The starting design is a 76-residue helical minibinder that finds no definite position on its target, the ferredoxin subunit of a bacterial 3-phenylpropionate/cinnamic acid dioxygenase. All structures and binding outcomes here are predicted by computer rather than measured.

Target sequence: MAWVRACGASEIKPGEAARIDADPPVAVFNVDGEFLATSDTCTHEESSLADGYVDGAQVECAWHFAKFCLRTGRALSLPATEDLTTYRVRVADDAVFVDI

Starting design: SERELRREARRIAEEGERRGLPKPERKIFEKFGEGKIPVPRFEFILERFLERERAEGNERVVRILEEMLRRLRRSR

Here is the predicted structure of the unmutated complex.
Amino acid sequence: MAWVRACGASEIKPGEAARIDADPPVAVFNVDGEFLATSDTCTHEESSLADGYVDGAQVECAWHFAKFCLRTGRALSLPATEDLTTYRVRVADDAVFVDI
Amino acid sequence: SERELRREARRIAEEGERRGLPKPERKIFEKFGEGKIPVPRFEFILERFLERERAEGNERVVRILEEMLRRLRRSR
């Protein structure tokens, strides 16, 4: 495990997300000023959750409309049947770090 | 033709922020324009986008989606 600088904190507006080029890819979400991180690949298919619909602390995959809780990673609706991985996040010096 | 539809989708994606298209929709239009989404899948996704945007009252976006659906269905 290692802390990786994901981006500047101001680079992700509230209600938006960014994909972090990791293996596997990670998505960072700004939920009303709180940063949350999950695996970026929708567990059902190879779609990016950073490109999905963010509604509070939930994200809906735009390809198959599966919903996930961003805090726990829990799959909330079909067709998703597996939870996302979540990652610890730290904000320091106006930058977002993720413990990958 | 399908090529023309995909080129139009690419233009909509490029102009999408200015036209008020949400990020998820812009990315789907982009991927369709790049040939990464089959036509039947794109049609299904557009119908779901319409359902969402109609519920949100986003009339400008609804019109964009309806126009694209109309063109897609006419070219089948």
């Amino acid at each position: 495990m290692a802390w990786v600088r994901a981006c500047g904190a101001s680079e992700i507006k509230p209600g938006e997300a960014a994909r972090i080029d990791a293996d596997p890819p990670v998505a960072v979400f700004n939920v009303d000023g709180e940063f949350l991180a999950t695996s970026d690949t929708c567990t059902h298919e190879e779609s990016s959750l950073a490109d999905g619909y963010v509604d509070g602390a939930q994200v809906e995959c735009a390809w198959h409309f599966a919903k996930f809780c961003l805090r726990t990673g829990r799959a909330l609706s079909l067709p998703a049947t597996e939870d996302l991985t979540t990652y610890r996040v730290r904000v320091a010096d106006d930058a977002v770090f993720v413990d990958i | 033709s399908e090529r023309e539809l995909r080129r139009e989708a690419r233009r909509i994606a490029e102009e999408g922020e200015r036209r008020g298209l949400p990020k998820p929709e812009r990315k789907i239009f982009e991927k369709f324009g790049e040939g990464k989404i089959p036509v039947p899948r794109f049609e299904f996704i557009l119908e779901r986008f319409l359902e969402r945007e109609r519920a949100e009252g986003n009339e400008r976006v609804v019109r964009i989606l309806e126009e694209m659906l109309r063109r897609l269905r006419r070219s089948r």

Each new design makes one or two swaps in the current lead, the best binder so far.

Does Arg41→Tyr strengthen binding to the target? No, predicted binding gets weaker. The swap puts an aromatic ring in place of a positive charge in the binder's third helix. Neither version docks convincingly, so contacts cannot explain the difference, and the starting design remains the current lead.

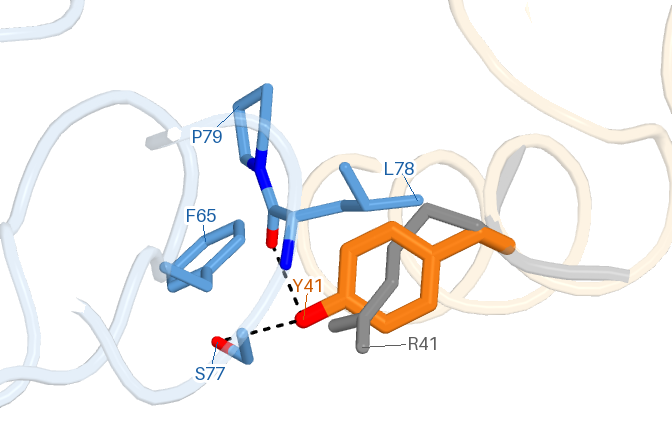
Arg41→Tyr near target Phe65, Ser77, Leu78 and Pro79, with the old binder laid onto the new pose (old side chain gray, new one orange, target residues blue). Dashes in these pictures mark polar contacts in a single prediction; the description keeps to bonds found in a majority of the models.

Does Glu25→Gln affect how the binder holds the target? It seems to: predicted binding improves greatly. The binder now settles into a defined position, where Gln25, in its second helix, hydrogen-bonds to target Tyr53. Trading a negative charge for a neutral amide may ease the approach to a surface bearing the acidic Asp51 and Glu60. This design becomes the current lead.

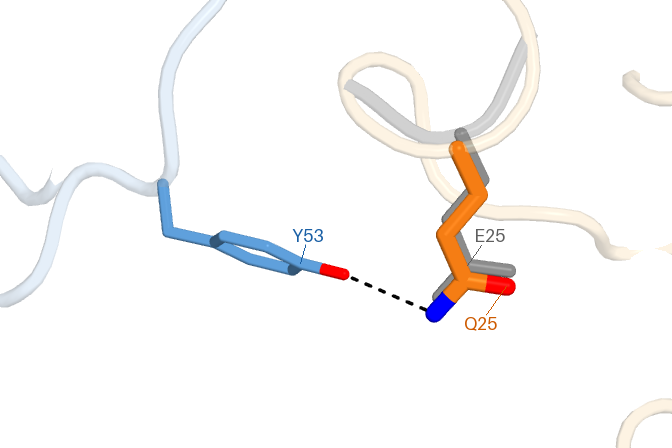
Glu25→Gln beside target Tyr53.

Does Pro24→Ser + Lys36→Arg do anything to binding at all? Yes, it weakens it sharply in the model. In the current lead, Pro24 of the second helix rests against target Gly52 and Tyr53, while the binder's loop residue Lys36 meets target Glu46. The new design has no reliable placement, and either swap could be responsible.

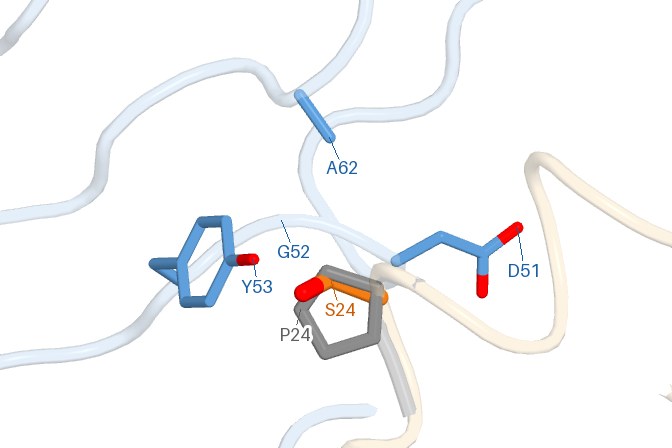
Pro24→Ser, overlaid on the earlier pose, with target Asp51, Gly52, Tyr53 and Ala62.

Does Pro24→Val + Arg41→Ala tighten binding? No, computed binding gets much weaker, and the binder loses its defined position. Binder Arg41 only grazes target Trp63 and His64, so suspicion falls more on the loss of proline's rigid ring against target Gly52 and Tyr53, though the paired swaps leave that unproven.

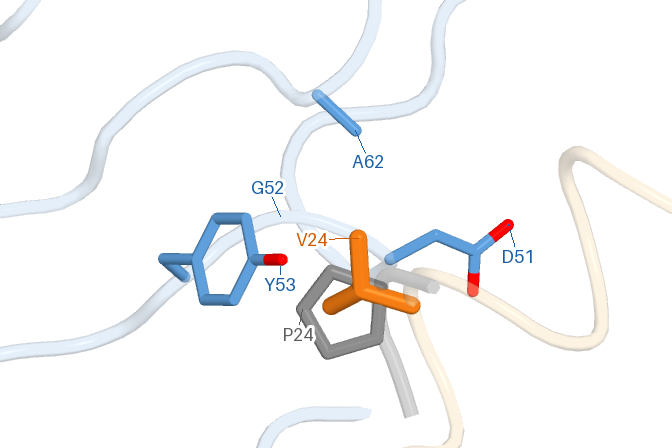
Pro24→Val with target Asp51, Gly52, Tyr53 and Ala62.

Does Phe44→Lys affect binding? It doesn't appear to: the prediction is about the same. Phe44, in the binder's third helix, leans on target Phe65, which the lysine hardly reaches. Contacts from binder Lys36 to target Glu46 and from binder Phe49 to target Phe65 also disappear. The ring at 44 seems dispensable, but with nothing gained, the current lead stays.

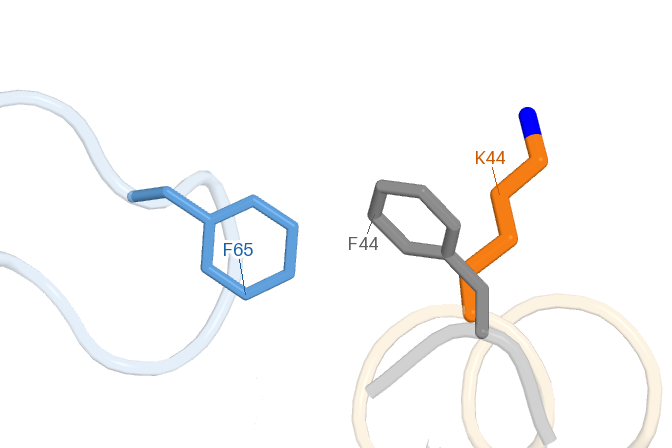
Phe44→Lys next to target Phe65.

Does Arg48→Met + Arg52→Gln make any difference? Yes, it greatly weakens predicted binding. From the binder's third helix, Arg48 lies against target Phe65, while Arg52 touches target Tyr53 and forms a salt bridge with target Glu60. With both arginines replaced, no clear docking remains. Losing the charge pair is a plausible cause, although neither swap is tested alone.

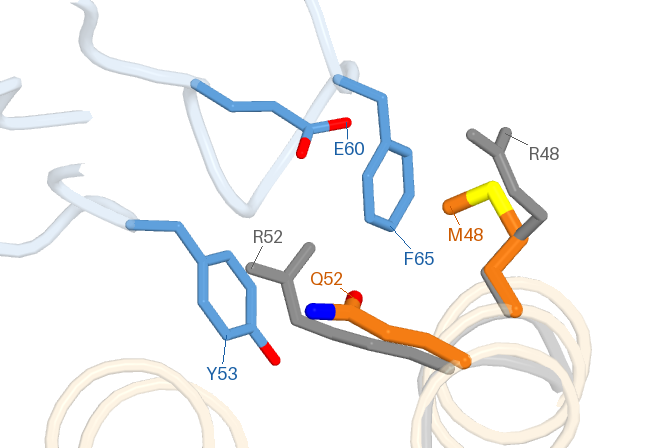
Arg48→Met + Arg52→Gln, overlaid on the earlier pose, with target Tyr53, Glu60 and Phe65.

Does Pro24→Asp + Phe49→Leu strengthen binding? No, modelled binding gets far weaker, and the placement becomes uncertain. The binder gives up both the proline against target Gly52 and Tyr53 and a third-helix ring that touches target Tyr53, Ala62 and Phe65. Aspartate may be repelled by nearby target Asp51, and leucine may fill the ring's space poorly.

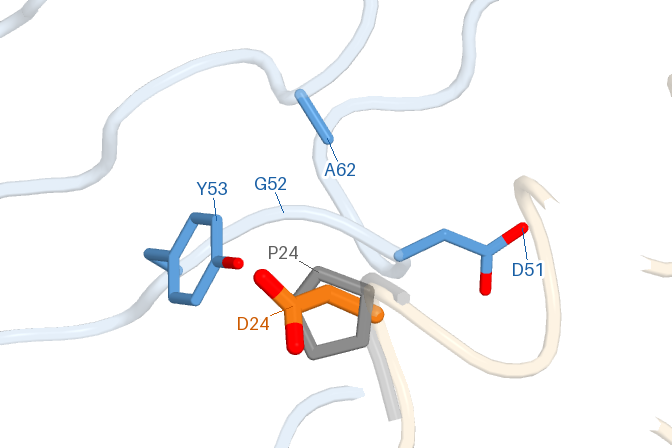
Pro24→Asp, overlaid on the earlier pose, with target Asp51, Gly52, Tyr53 and Ala62.

Does Ile45→Leu + Arg48→Ile change how the binder holds on? It seems to: predicted binding weakens severely. Both original residues reach from the third helix to target Phe65, and the new design has no settled position. As both replacements are hydrophobic, greasiness alone appears insufficient here; shape or charge may matter too.

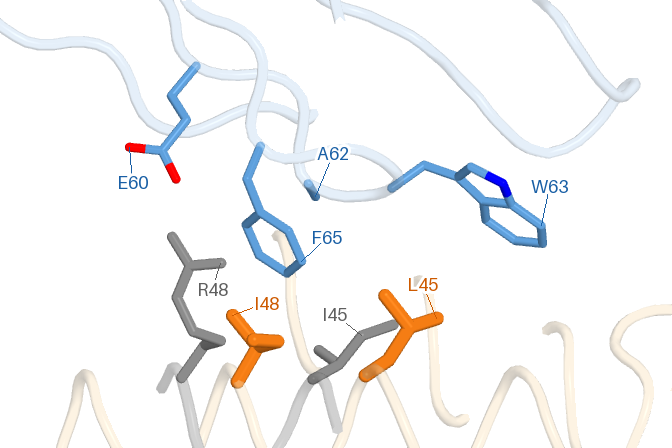
Ile45→Leu + Arg48→Ile with target Glu60, Ala62, Trp63 and Phe65.

Does Ile37→Val + Phe49→His do anything to binding? Yes, it strengthens it in the prediction. Val37, in the binder's loop, keeps isoleucine's contact with target Trp63. Binder His49 still nestles against target Tyr53, Ala62 and Phe65, and adds hydrogen bonds to Tyr53 and the backbone of Ala62. A polar ring plausibly suits this partly polar patch, though the credit cannot be divided between the swaps.

Elsewhere, binder Arg41 gains a salt bridge with target Glu45 and closer contact with Trp63, binder Arg52 reaches target Phe65, and binder Lys23 lets go of target Ala50 and Asp51. Both swaps pass into the current lead.

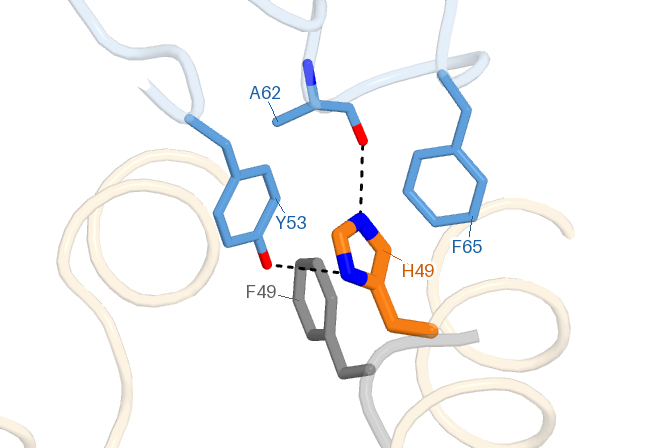
Phe49→His among target Tyr53, Ala62 and Phe65.

Does Lys27→Arg improve binding? No, predicted binding stays about the same. Either side chain extends from the second helix to touch target Asp51, and arginine adds a salt bridge to it. Charge pairs exposed to water often bring little net benefit, which may be the case here. The current lead keeps lysine.

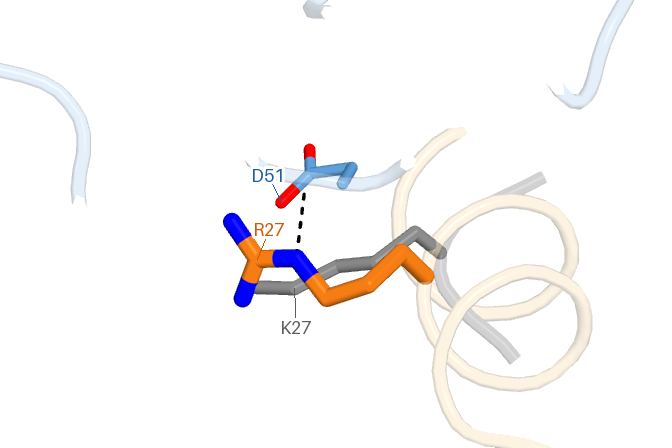
Lys27→Arg beside target Asp51.

Does Pro24→Glu affect binding? It seems to: computed binding weakens drastically. In the current lead, the proline fits against target Asp51, Gly52 and Tyr53; with glutamate, the binder cannot be placed reliably. This lone swap shows that position 24 matters, probably because a compact, uncharged ring suits the close approach better than a long acid beside target Asp51.

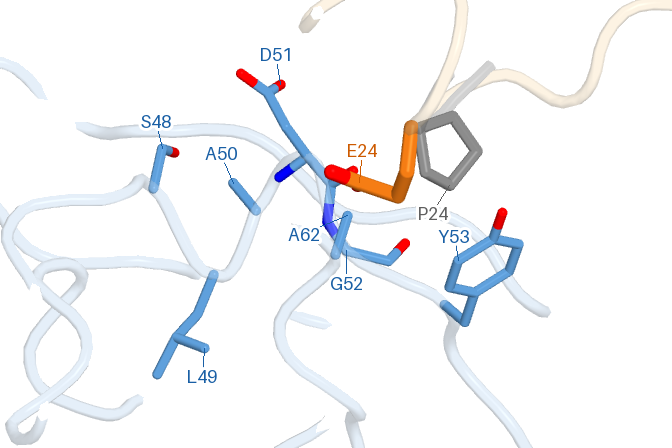
Pro24→Glu, overlaid on the earlier pose, with target Ser48, Leu49, Ala50, Asp51, Gly52, Tyr53 and Ala62.

Does His49→Ile do anything to binding at all? Yes, it is predicted to weaken it greatly. Isoleucine still touches target Phe65, but histidine's hydrogen bonds and packing with target Tyr53 and Ala62 are gone. Binder Arg41 also slips off target Trp63, and binder Arg52 off target Phe65, suggesting that histidine helps seat the whole third helix.

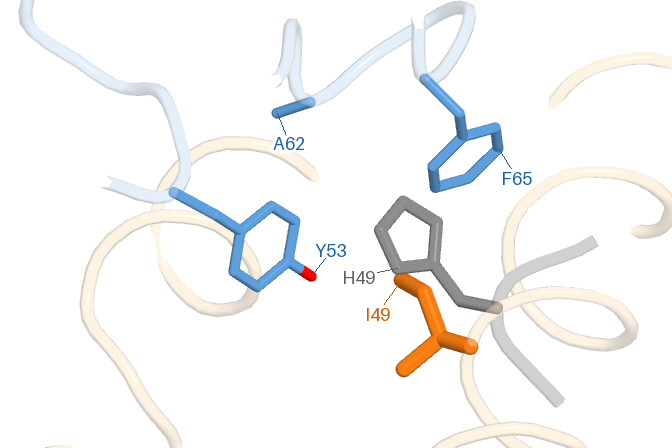
His49→Ile with target Tyr53, Ala62 and Phe65.

Does His49→Leu strengthen binding? No, modelled binding gets much weaker, and no dependable docking survives. Like isoleucine, leucine offers neither a flat ring nor side-chain hydrogen bonds for target Tyr53 and Ala62. Together these designs suggest that the site favors histidine's shape, its polarity or both.

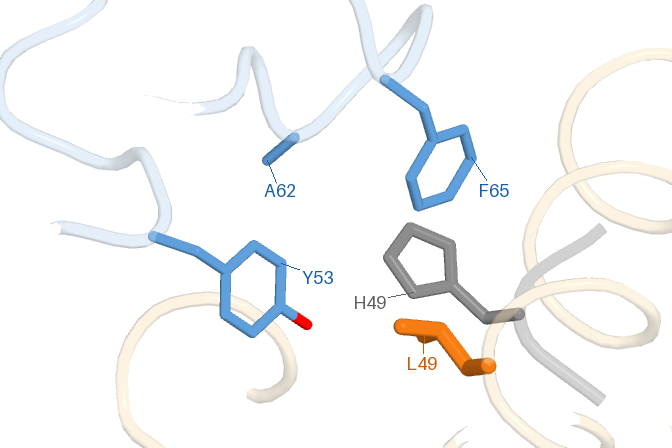
His49→Leu with target Tyr53, Ala62 and Phe65.

Does Pro24→Leu + Gln25→Asn alter how the binder binds? It seems to: predicted binding falls steeply, and the binder's position becomes unclear. Leucine may be too bulky for proline's place against target Asp51, Gly52 and Tyr53, while asparagine may be too short to keep glutamine's hydrogen bond to Tyr53. Either could account for the loss.

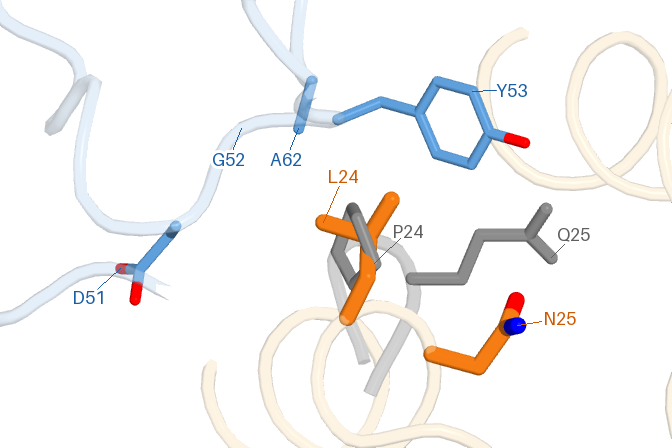
Pro24→Leu + Gln25→Asn with target Asp51, Gly52, Tyr53 and Ala62.

Does Arg41→Tyr + Ile45→Val make any difference? Yes, it greatly strengthens predicted binding. Binder Tyr41 gives up arginine's salt bridge with target Glu45 but stays against Trp63, settles against target His44, and hydrogen-bonds to target His44 and His64. Binder Val45 touches Trp63 as isoleucine does. Binder Lys31 and Lys36 also come into contact with target Glu46, with Lys31 forming a salt bridge.

Both swaps join the current lead. The tyrosine's contacts offer a likely explanation, though the smaller valine may contribute. The same tyrosine swap scores worse in the starting design, so its value appears to depend on the surrounding sequence.

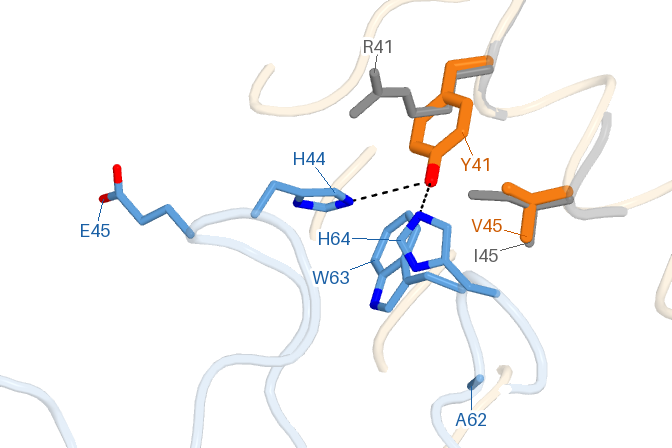
Arg41→Tyr + Ile45→Val with target His44, Glu45, Ala62, Trp63 and His64.

Does Lys27→Leu + Arg52→Met tighten binding? No, computed binding gets far weaker, with no clear placement left. In the current lead, Lys27 touches target Asp51, and Arg52 pairs with target Glu60 while lying against Phe65. Both swaps remove positive charge beside a target acid, which probably spoils the electrostatic match.

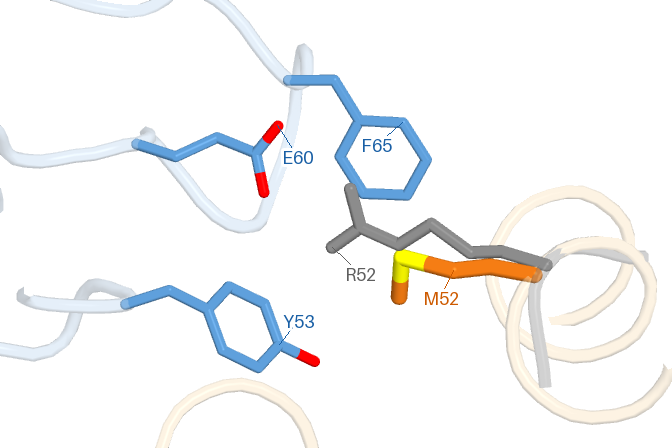
Arg52→Met, overlaid on the earlier pose, with target Tyr53, Glu60 and Phe65.

Does Ile28→Val + Tyr41→Arg affect binding? It seems to: predicted binding weakens a great deal. In the binder's second helix, Val28 keeps isoleucine's contact with target Trp63 but misses Ala62. Binder Arg41 hydrogen-bonds to target His64 but lacks tyrosine's hold on His44 and Trp63. Binder Lys31 and Lys36 also leave target Glu46. New hydrogen bonds from binder Lys23 to the target backbone at Ala17 and Ala50, and contact between binder Arg52 and target Tyr53, evidently do not compensate.

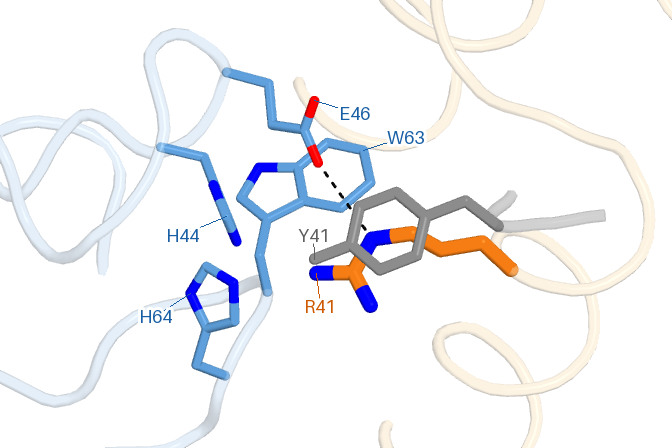
Tyr41→Arg with target His44, Glu46, Trp63 and His64.

Does Ile28→Val + Arg52→Tyr do anything to binding? Yes, it weakens it sharply in the model. Binder Val28 again touches target Trp63 without reaching Ala62, and binder Tyr52 rests on target Tyr53, giving up the Glu60 salt bridge and the Phe65 contact. Binder Lys23 gains a hydrogen bond to the backbone of target Ala17, while binder Lys31 loses its packing against target Glu46. Both designs with Val28 fare badly, but each carries another swap, so valine's share is uncertain.

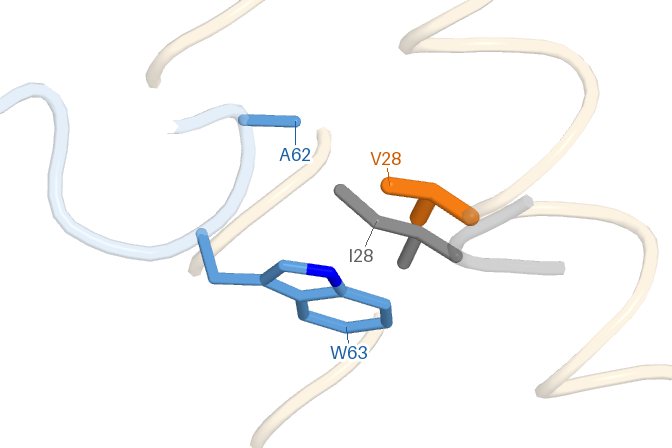
Ile28→Val beside target Ala62 and Trp63.

The best design overall carries Glu25→Gln + Ile37→Val + Arg41→Tyr + Ile45→Val + Phe49→His. It is predicted to bind far better than the start, with a confidently modelled interface.

Final design: SERELRREARRIAEEGERRGLPKPQRKIFEKFGEGKVPVPYFEFVLERHLERERAEGNERVVRILEEMLRRLRRSR

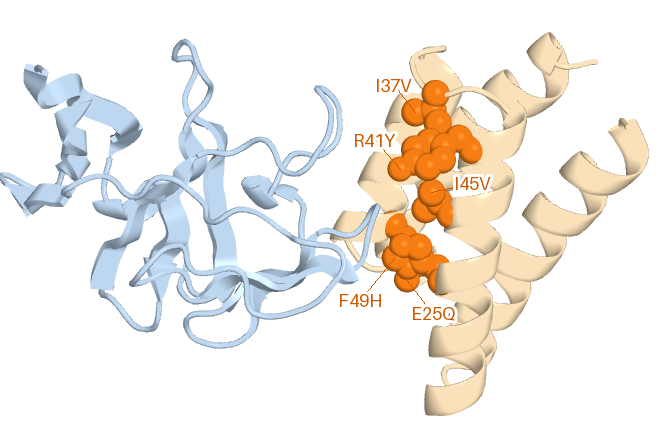
The whole final complex, with the target pale blue, the binder pale orange and the side chains that differ from the start as orange spheres.

The predictions favor a binder that covers the target's aromatic Tyr53, Trp63 and Phe65 while hydrogen-bonding in and around that patch. The clearest preferences on the binder are a compact proline at 24, a neutral glutamine at 25 for target Tyr53, and a polar histidine ring at 49 for target Tyr53 and Ala62. Paired swaps also support tyrosine at 41, facing target His44 and His64.

Around these, the favored design sets the branched hydrophobic Ile28, Val37 and Val45 against target Trp63, and Arg48 along target Phe65. Its positive side chains meet the target's acids: Lys27 at Asp51, Lys31 and Lys36 at Glu46, and Arg52 at Glu60. The predictions argue against acids at binder positions 24 and 25 and aliphatic side chains at 49, and, less certainly, against shortening Ile28 or removing the positive charges at 27, 48 and 52.